Side-chain swaps in a nanobody against a bacterial VOC domain-containing protein

A helix glutamate, flanked by aspartates and ringed by basic binder side chains, is the most distinctive residue of the site on this bacterial VOC domain-containing protein. Neighbouring strands offer aromatic and aliphatic side chains. All structures and outcomes here are computed predictions, untested by experiment.

Target sequence: MTPAALLVHVPDVEAGLDWYQKAFPMAELVYLPDYDFTLLRLGDFVIELVQADAKVSNGKSGTVLYWLTDNLQTRIEELCALGAKLYRGPLDIEDGMIMLQLEDPFGNLIGLRGRKK

Starting nanobody: QVQLQESGGGLVQAGGSLRLSCAASGRTSDLKRMGWFRKAPGKEREFVAAIRLRGGTIYYADSVKGRFAFSRDNAKNTVYLQMNSLKPEDTAVYYCVAASESSSRMAGEEYYNYWGQGTQVTVSS

Structure prediction before any mutation:
């Protein structure tokens, strides 16, 4: 099995697409006409911004996706400049790595991990 | 409320060009998307193109991609559809549309709550 997609539930899809494209500029914004759907593509992996509703909502419980980066401090600063806030951590982990969670402007969590330097 | 006013329709020979305009007035600050649909005789309404006003990303139906160019003048709350390499199959009433509600989808008429009166485009062979 191979990871294929992350669904991010947001109260405003227009704002979600705009924010996530800025937060993850390595991702390509792609419209799929046959399915009438817009997503952010990272090679074979996709991020889908989906309208939150009474059945599925945005929030901090359950699963958090972690992003590995060589530029951890820079990425933290960039995301916070876009309006993300530190939610949990930093926590030291093996091999000189740290990890932490940021809260996006919609109330979802983004995990980051990387070396301190 | 939002009012949409189309202009620029007309008669043109195949291979020709037309430029449609749509001016939005009223409570335009709440708009999230603007776009174009068309209705040809004997066919259902068809999505042509739209823009997400936040971010400025433009989306086209496959049938017009590469021939039609969507653009926007933010200062005038106006969108344009430059239609090049027109074919008889492009003959339709073209409707300016707008939406005040968010959606991950663009191509269904149900995703737009404001509609212009339409402007006729006729492409002769």
């Amino acid at each position: 099995m191979t990871p294929a997609a992350l669904l991010v539930h947001v109260p405003d899809v227009e704002a979600g697409l705009d924010w996530y494209q800025k937060a993850f500029p390595m991702a390509e914004l792609v419209y799929l006409p046959d399915y009438d759907f817009t997503l952010l593509r990272l090679g074979d992996f996709v991020i889908e911004l989906v309208q939150a509703d009474a059945k599925v909502s945005n929030g901090k419980s359950g699963t958090v996706l972690y992003w590995l980066t060589d530029n951890l401090q820079t990425r933290i600063e960039e995301l916070c400049a876009l309006g993300a806030k530190l939610y949990r951590g930093p926590l030291d982990i093996e091999d000189g790595m740290i990890m932490l969670q940021l809260e996006d402007p919609f109330g979802n969590l983004i995990g980051l991990r990387g070396r301190k330097k | 409320q939002v009012q949409l006013q189309e202009s620029g329709g007309g008669l043109v020979q195949a291979g020709g060009s037309l430029r449609l305009s749509c001016a939005a007035s009223g409570r335009t600050s709440d708009l999230k998307r603007m776009g174009w649909f068309r209705k040809a005789p004997g066919k259902e309404r068809e999505f042509v193109a739209a823009i997400r006003l936040r971010g400025g990303t433009i989306y086209y139906a496959d049938s017009v991609k590469g021939r039609f160019a969507f653009s926007r003048d933010n200062a005038k709350n106006t969108v344009y559809l430059q239609m090049n390499s027109l074919k008889p199959e492009d003959t339709a009433v073209y409707y300016c549309v707008a939406a005040s509600e968010s959606s991950s989808r663009m191509a269904g008429e149900e995703y737009y709550n404001y509609w212009g009166q339409g402007t006729q485009v006729t492409v002769s062979s």

Numbering runs sequentially along each chain and follows no antibody scheme. Each candidate makes swaps in the current lead, initially the starting nanobody.

1. In the K32E variant, predicted recognition of the target is far poorer. K32, in CDR1, forms a salt bridge with target D12 and rests against E14. Glutamate probably turns that attraction into repulsion, and no reliable binding position emerges. The swap is dropped.

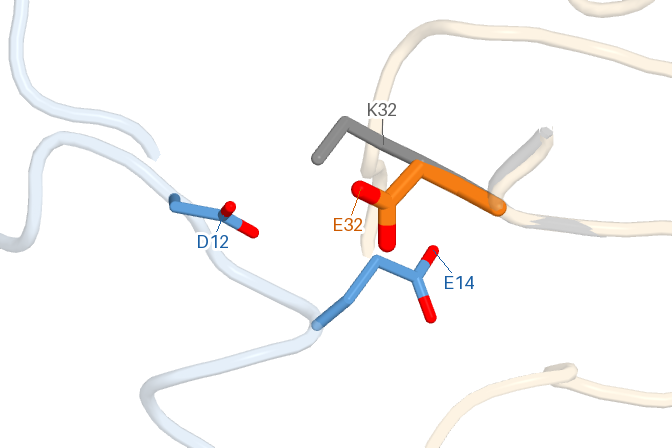
K32E overlaid on the earlier pose beside target D12 and E14, with the old side chain gray, the new one orange and target residues blue. Throughout, dashed lines are the polar contacts of just the one model drawn; the text follows the consensus of the predictions, so the two can differ.

2. Together, T57I, G108P and Y111R seem to hurt predicted binding badly. T57, in CDR2, lies against target L29, while the two CDR3 residues only graze target D36. Proline may distort the loop, but the candidate cannot be placed with confidence and the cause is unresolved. The current lead stays.

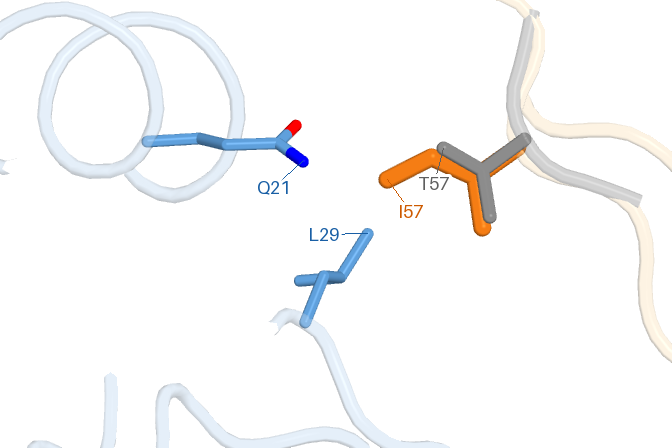
T57I overlaid on the earlier pose, near target Q21 and L29.

3. With T57R, S104N and M106H, predicted affinity increases. R57 keeps the contact with target L29. In CDR3, S104 touches target F37, whereas N104 also reaches V13, pairs backbone to backbone with T38 and hydrogen bonds to the L49 backbone. H106 retains methionine's backbone bond to target D36 and adds packing and a hydrogen bond with Y31. Firmer anchoring to the strands may explain the gain, though no swap is isolated. This candidate becomes the current lead.

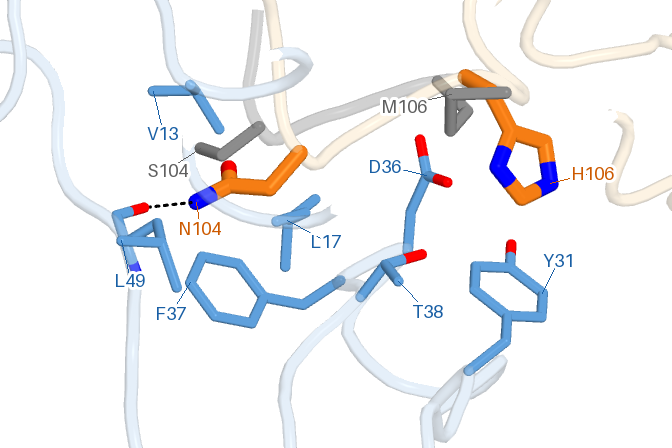
S104N and M106H among target V13, Y31, D36, F37, T38 and L49.

4. In the variant with G55L and H106I, modelled recognition is better. G55, in CDR2, hardly reaches target D18, while leucine lies across E14, L17 and D18, plausibly filling space beside the helix. I106 still contacts target Y31 and D36 but loses the hydrogen bond to Y31. Both swaps are carried forward.

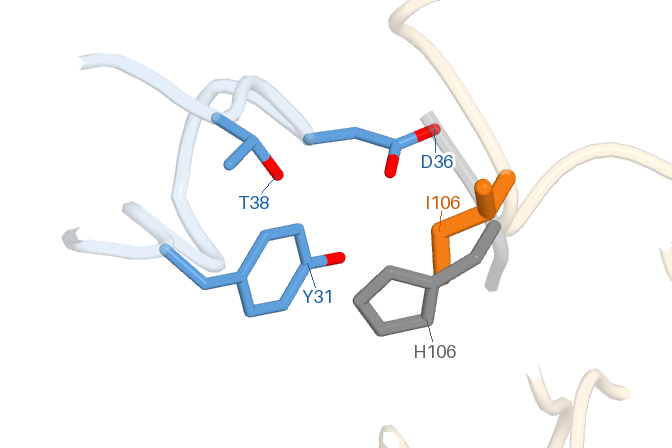
H106I beside target Y31, D36 and T38.

5. The combination of R54K, L55Q and S103E seems to damage predicted binding severely. In the current lead, R54 of CDR2 pairs with target D18, L55 covers the helix, and S103 of CDR3 skims target V13, E14 and Q51. The candidate has no dependable pose. An acid near target E14 and a loss of hydrophobic packing could both contribute. None of the swaps is kept.

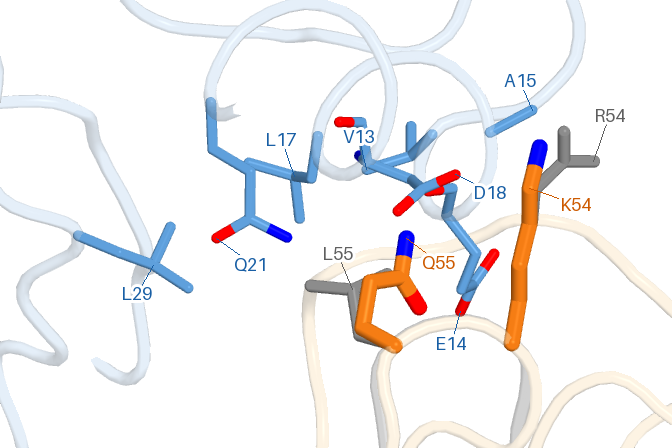
L55Q and R54K overlaid on the earlier pose, by target E14, L17 and D18.

6. With R57L and S102D, computed affinity decreases. L57 gives up arginine's packing and hydrogen bond with target L29 and only brushes T38. D102, in CDR3, keeps serine's hydrogen bonds to target Q51 and the V13 backbone and adds one to the E14 backbone. However, its negative charge sits close to target D12 and E14. Either swap could be responsible, and both are dropped.

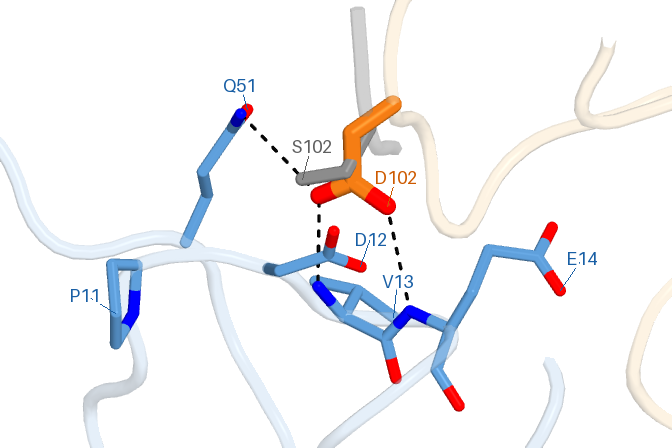
S102D among target D12, V13, E14 and Q51.

7. In the A107V variant, predicted recognition is essentially intact. Like alanine, valine at this CDR3 position touches target D36 and makes a backbone hydrogen bond to it, which needs no particular side chain. Some packing elsewhere disappears without evident cost. The current lead keeps alanine.

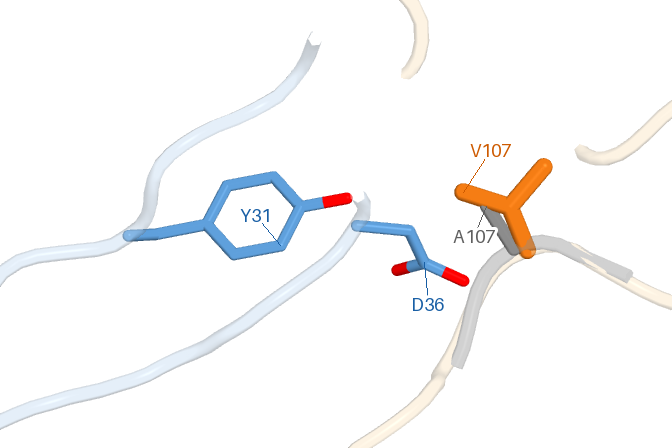
A107V beside target Y31 and D36.

8. The reversal I106H seems to help predicted binding. Both residues lie against target Y31 and make a backbone bond to D36, so local contacts do not explain the gain. Histidine may seat the loop better, since binder N104 regains its backbone pairing with target T38 and binder R105 again meets target F37. This candidate becomes the current lead. It differs from candidate 3 only by G55L, which credits leucine with the gain in candidate 4.

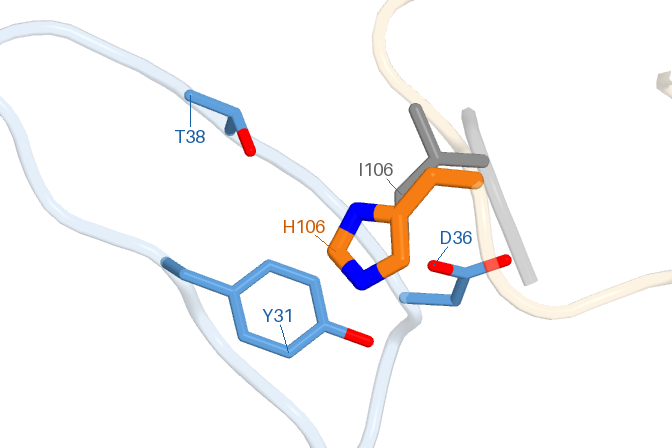
I106H beside target Y31, D36 and T38.

9. The A107Y variant's expected affinity is roughly maintained. Tyrosine keeps alanine's packing and backbone bond with target D36 and gains nothing, suggesting that there is room here but little for a larger side chain to grip. Alanine stays.

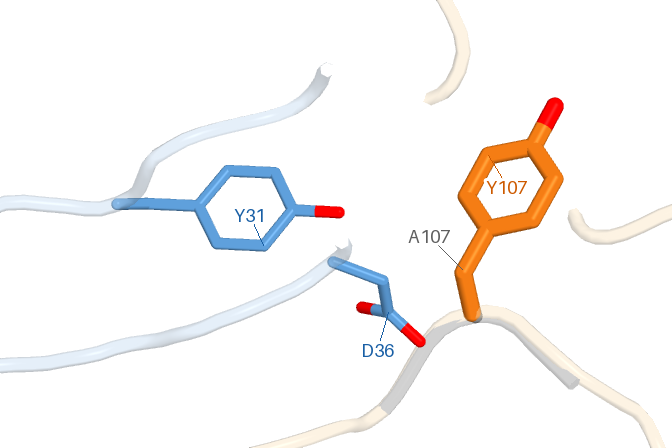
A107Y next to target Y31 and D36.

10. In the variant with R54K and N104D, modelled recognition is much poorer. The shorter K54 loses the salt bridge to target D18 and the contact with A15. D104 still touches target F37 but trades its bonds to the T38 and L49 backbones for contacts with V50 and Q51. Aspartate lacks asparagine's side-chain hydrogen bond donor, which may explain the shift. The effects cannot be separated, and neither swap is kept.

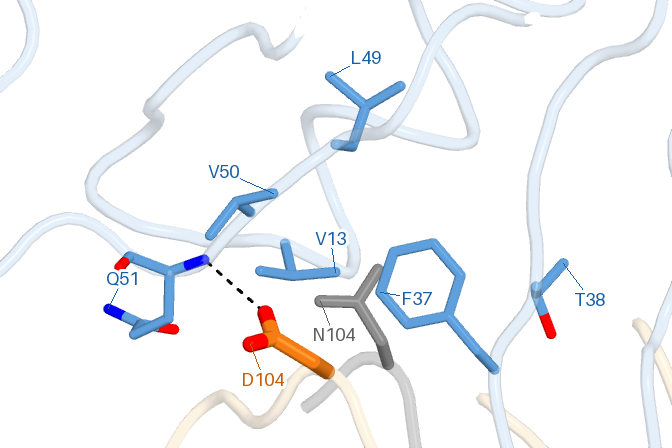
N104D among target F37, T38, L49, V50 and Q51.

11. Combining R54H, N104Y and H106L seems to hurt predicted binding greatly. The replaced residues supply the salt bridge to target D18, the bonds to T38 and L49, and packing against Y31. Mostly neutral histidine is a poor partner for aspartate, and tyrosine may crowd the strands, but no trustworthy complex is available to confirm either idea. The current lead is unchanged.

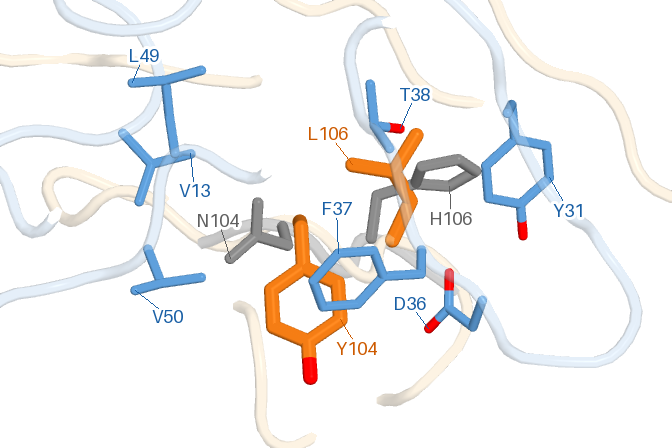
N104Y and H106L overlaid on the earlier pose, near target Y31, F37, T38 and L49.

12. With N104I and A107H, predicted affinity decreases sharply, and the binder's placement becomes uncertain. Isoleucine's side chain cannot reproduce asparagine's bonds to the target T38 and L49 backbones. Binder position 107, beside target D36, tolerates valine and tyrosine, so N104I is the likelier cause, although A107H is not tested alone. Both are dropped.

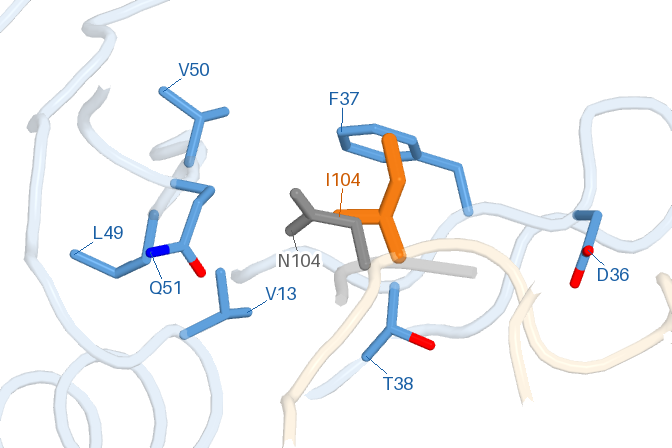
N104I overlaid on the earlier pose, by target F37, T38 and L49.

13. In the variant with K32Y, R57P and S103D, computed recognition is far poorer, and no convincing pose remains. Tyrosine removes the charge that pairs with target D12, proline constrains the binder backbone opposite target L29, and aspartate brings an acid near target E14. Any of these could matter. The current lead stands.

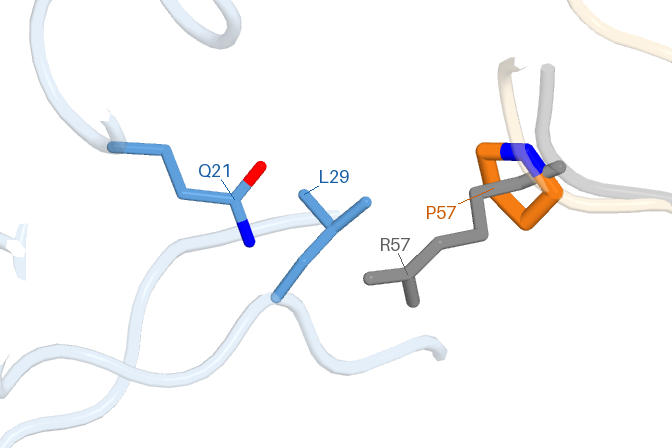
R57P overlaid on the earlier pose, near target Q21 and L29.

14. The pair R52K and R54N seems to hurt predicted binding. These CDR2 arginines form salt bridges with target E14 and D18, respectively. K52 instead hydrogen bonds to target T38, and N54 merely touches target E14. Losing the bridges probably accounts for the decline, and lysine's charge does not preserve the pairing here. The arginines stay.

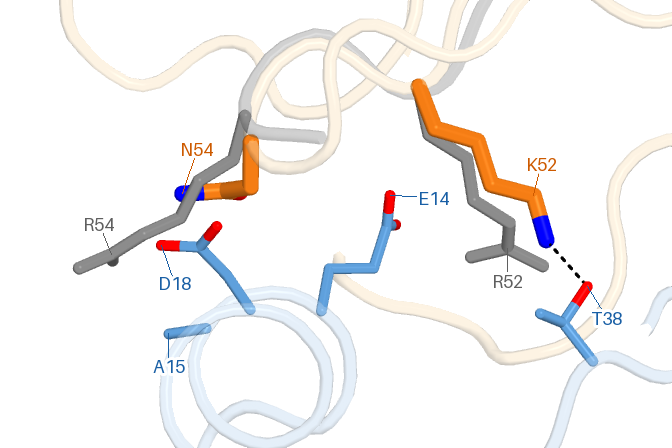
R54N and R52K with target E14, A15, D18 and T38.

15. With N104H and H106F, expected affinity decreases steeply. A ring at binder position 104 may not fit where asparagine bonds to target T38 and L49, while phenylalanine removes histidine's polar atoms beside target Y31. The modelled complex is too uncertain to tell these effects apart, and the candidate is set aside.

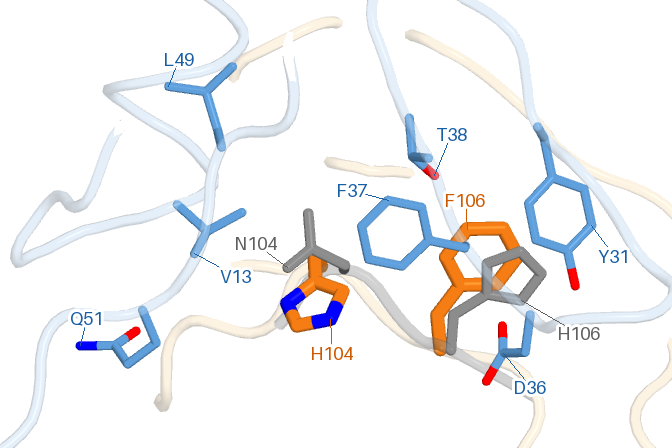
N104H and H106F among target Y31, D36, F37, T38 and L49.

16. In the variant with L55Y and Y59R, predicted recognition is much poorer. Binder L55 sits against target L17 and D18, where tyrosine may be too bulky, and Y59R removes a CDR2 aromatic contact with target Y31. Without a reliable pose, neither swap can be singled out. The current lead is retained.

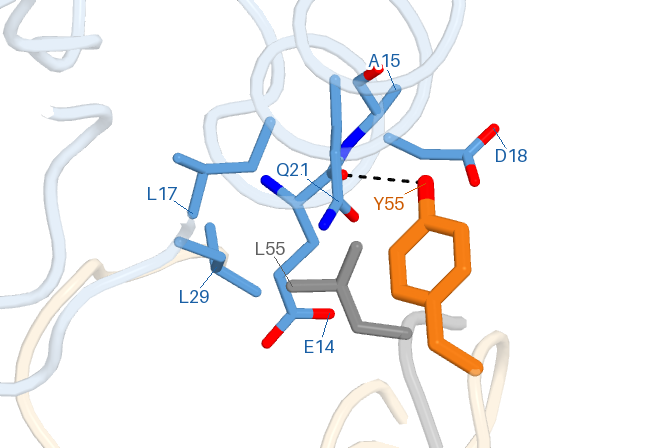
L55Y beside target E14, L17, D18 and Q21.

17. On its own, S102Y seems to hurt predicted binding severely. Serine tucks against target D12 and V13 and hydrogen bonds to Q51 and the V13 backbone. Tyrosine probably cannot fit this space, and the candidate finds no credible position on the target. Serine stays.

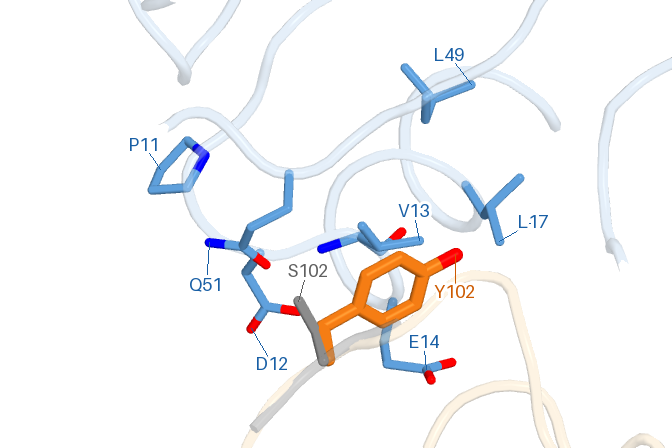
S102Y overlaid on the earlier pose, among target D12, V13, E14 and Q51.

The best design overall is candidate 8, which carries G55L, T57R, S104N and M106H. It is predicted to bind far better than the starting nanobody, and its interface is modelled with confidence.

Final sequence: QVQLQESGGGLVQAGGSLRLSCAASGRTSDLKRMGWFRKAPGKEREFVAAIRLRLGRIYYADSVKGRFAFSRDNAKNTVYLQMNSLKPEDTAVYYCVAASESSNRHAGEEYYNYWGQGTQVTVSS

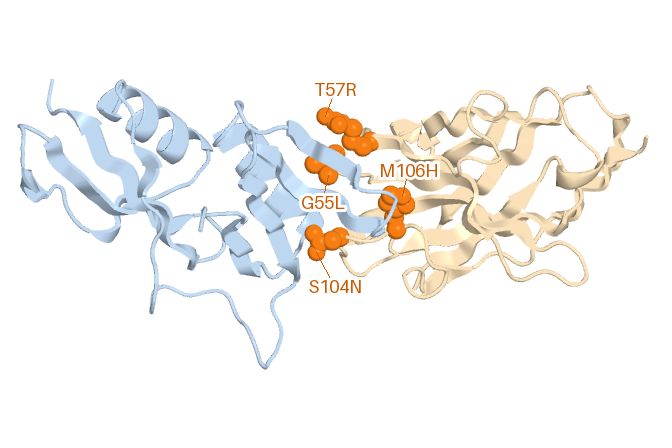
The final complex, with the target pale blue, the binder pale orange and side chains that differ from the start as orange spheres.

The predictions favor a binder that meets the target's acidic patch with positive charge: K32 against target D12, R33 and R52 against target E14, and R54 against target D18. Leucine at binder position 55 covers the helix at target L17 and D18, while binder R57 and Y59 rest on target L29 and Y31, respectively.

In CDR3, they favor a small, neutral hydrogen-bonding residue at 102, asparagine at 104 to engage the target T38 and L49 backbones, and histidine over isoleucine at 106, beside target Y31. Binder R105 lies against target D36 and F37, and binder position 107 accepts alanine, valine or tyrosine. The clearest things to avoid are an acid at 32 and a bulky ring at 102. On the weaker evidence of combined swaps, the predictions also disfavor acids at 102 to 104, prolines at 57 or 108, and replacement of binder R52, R54 or N104.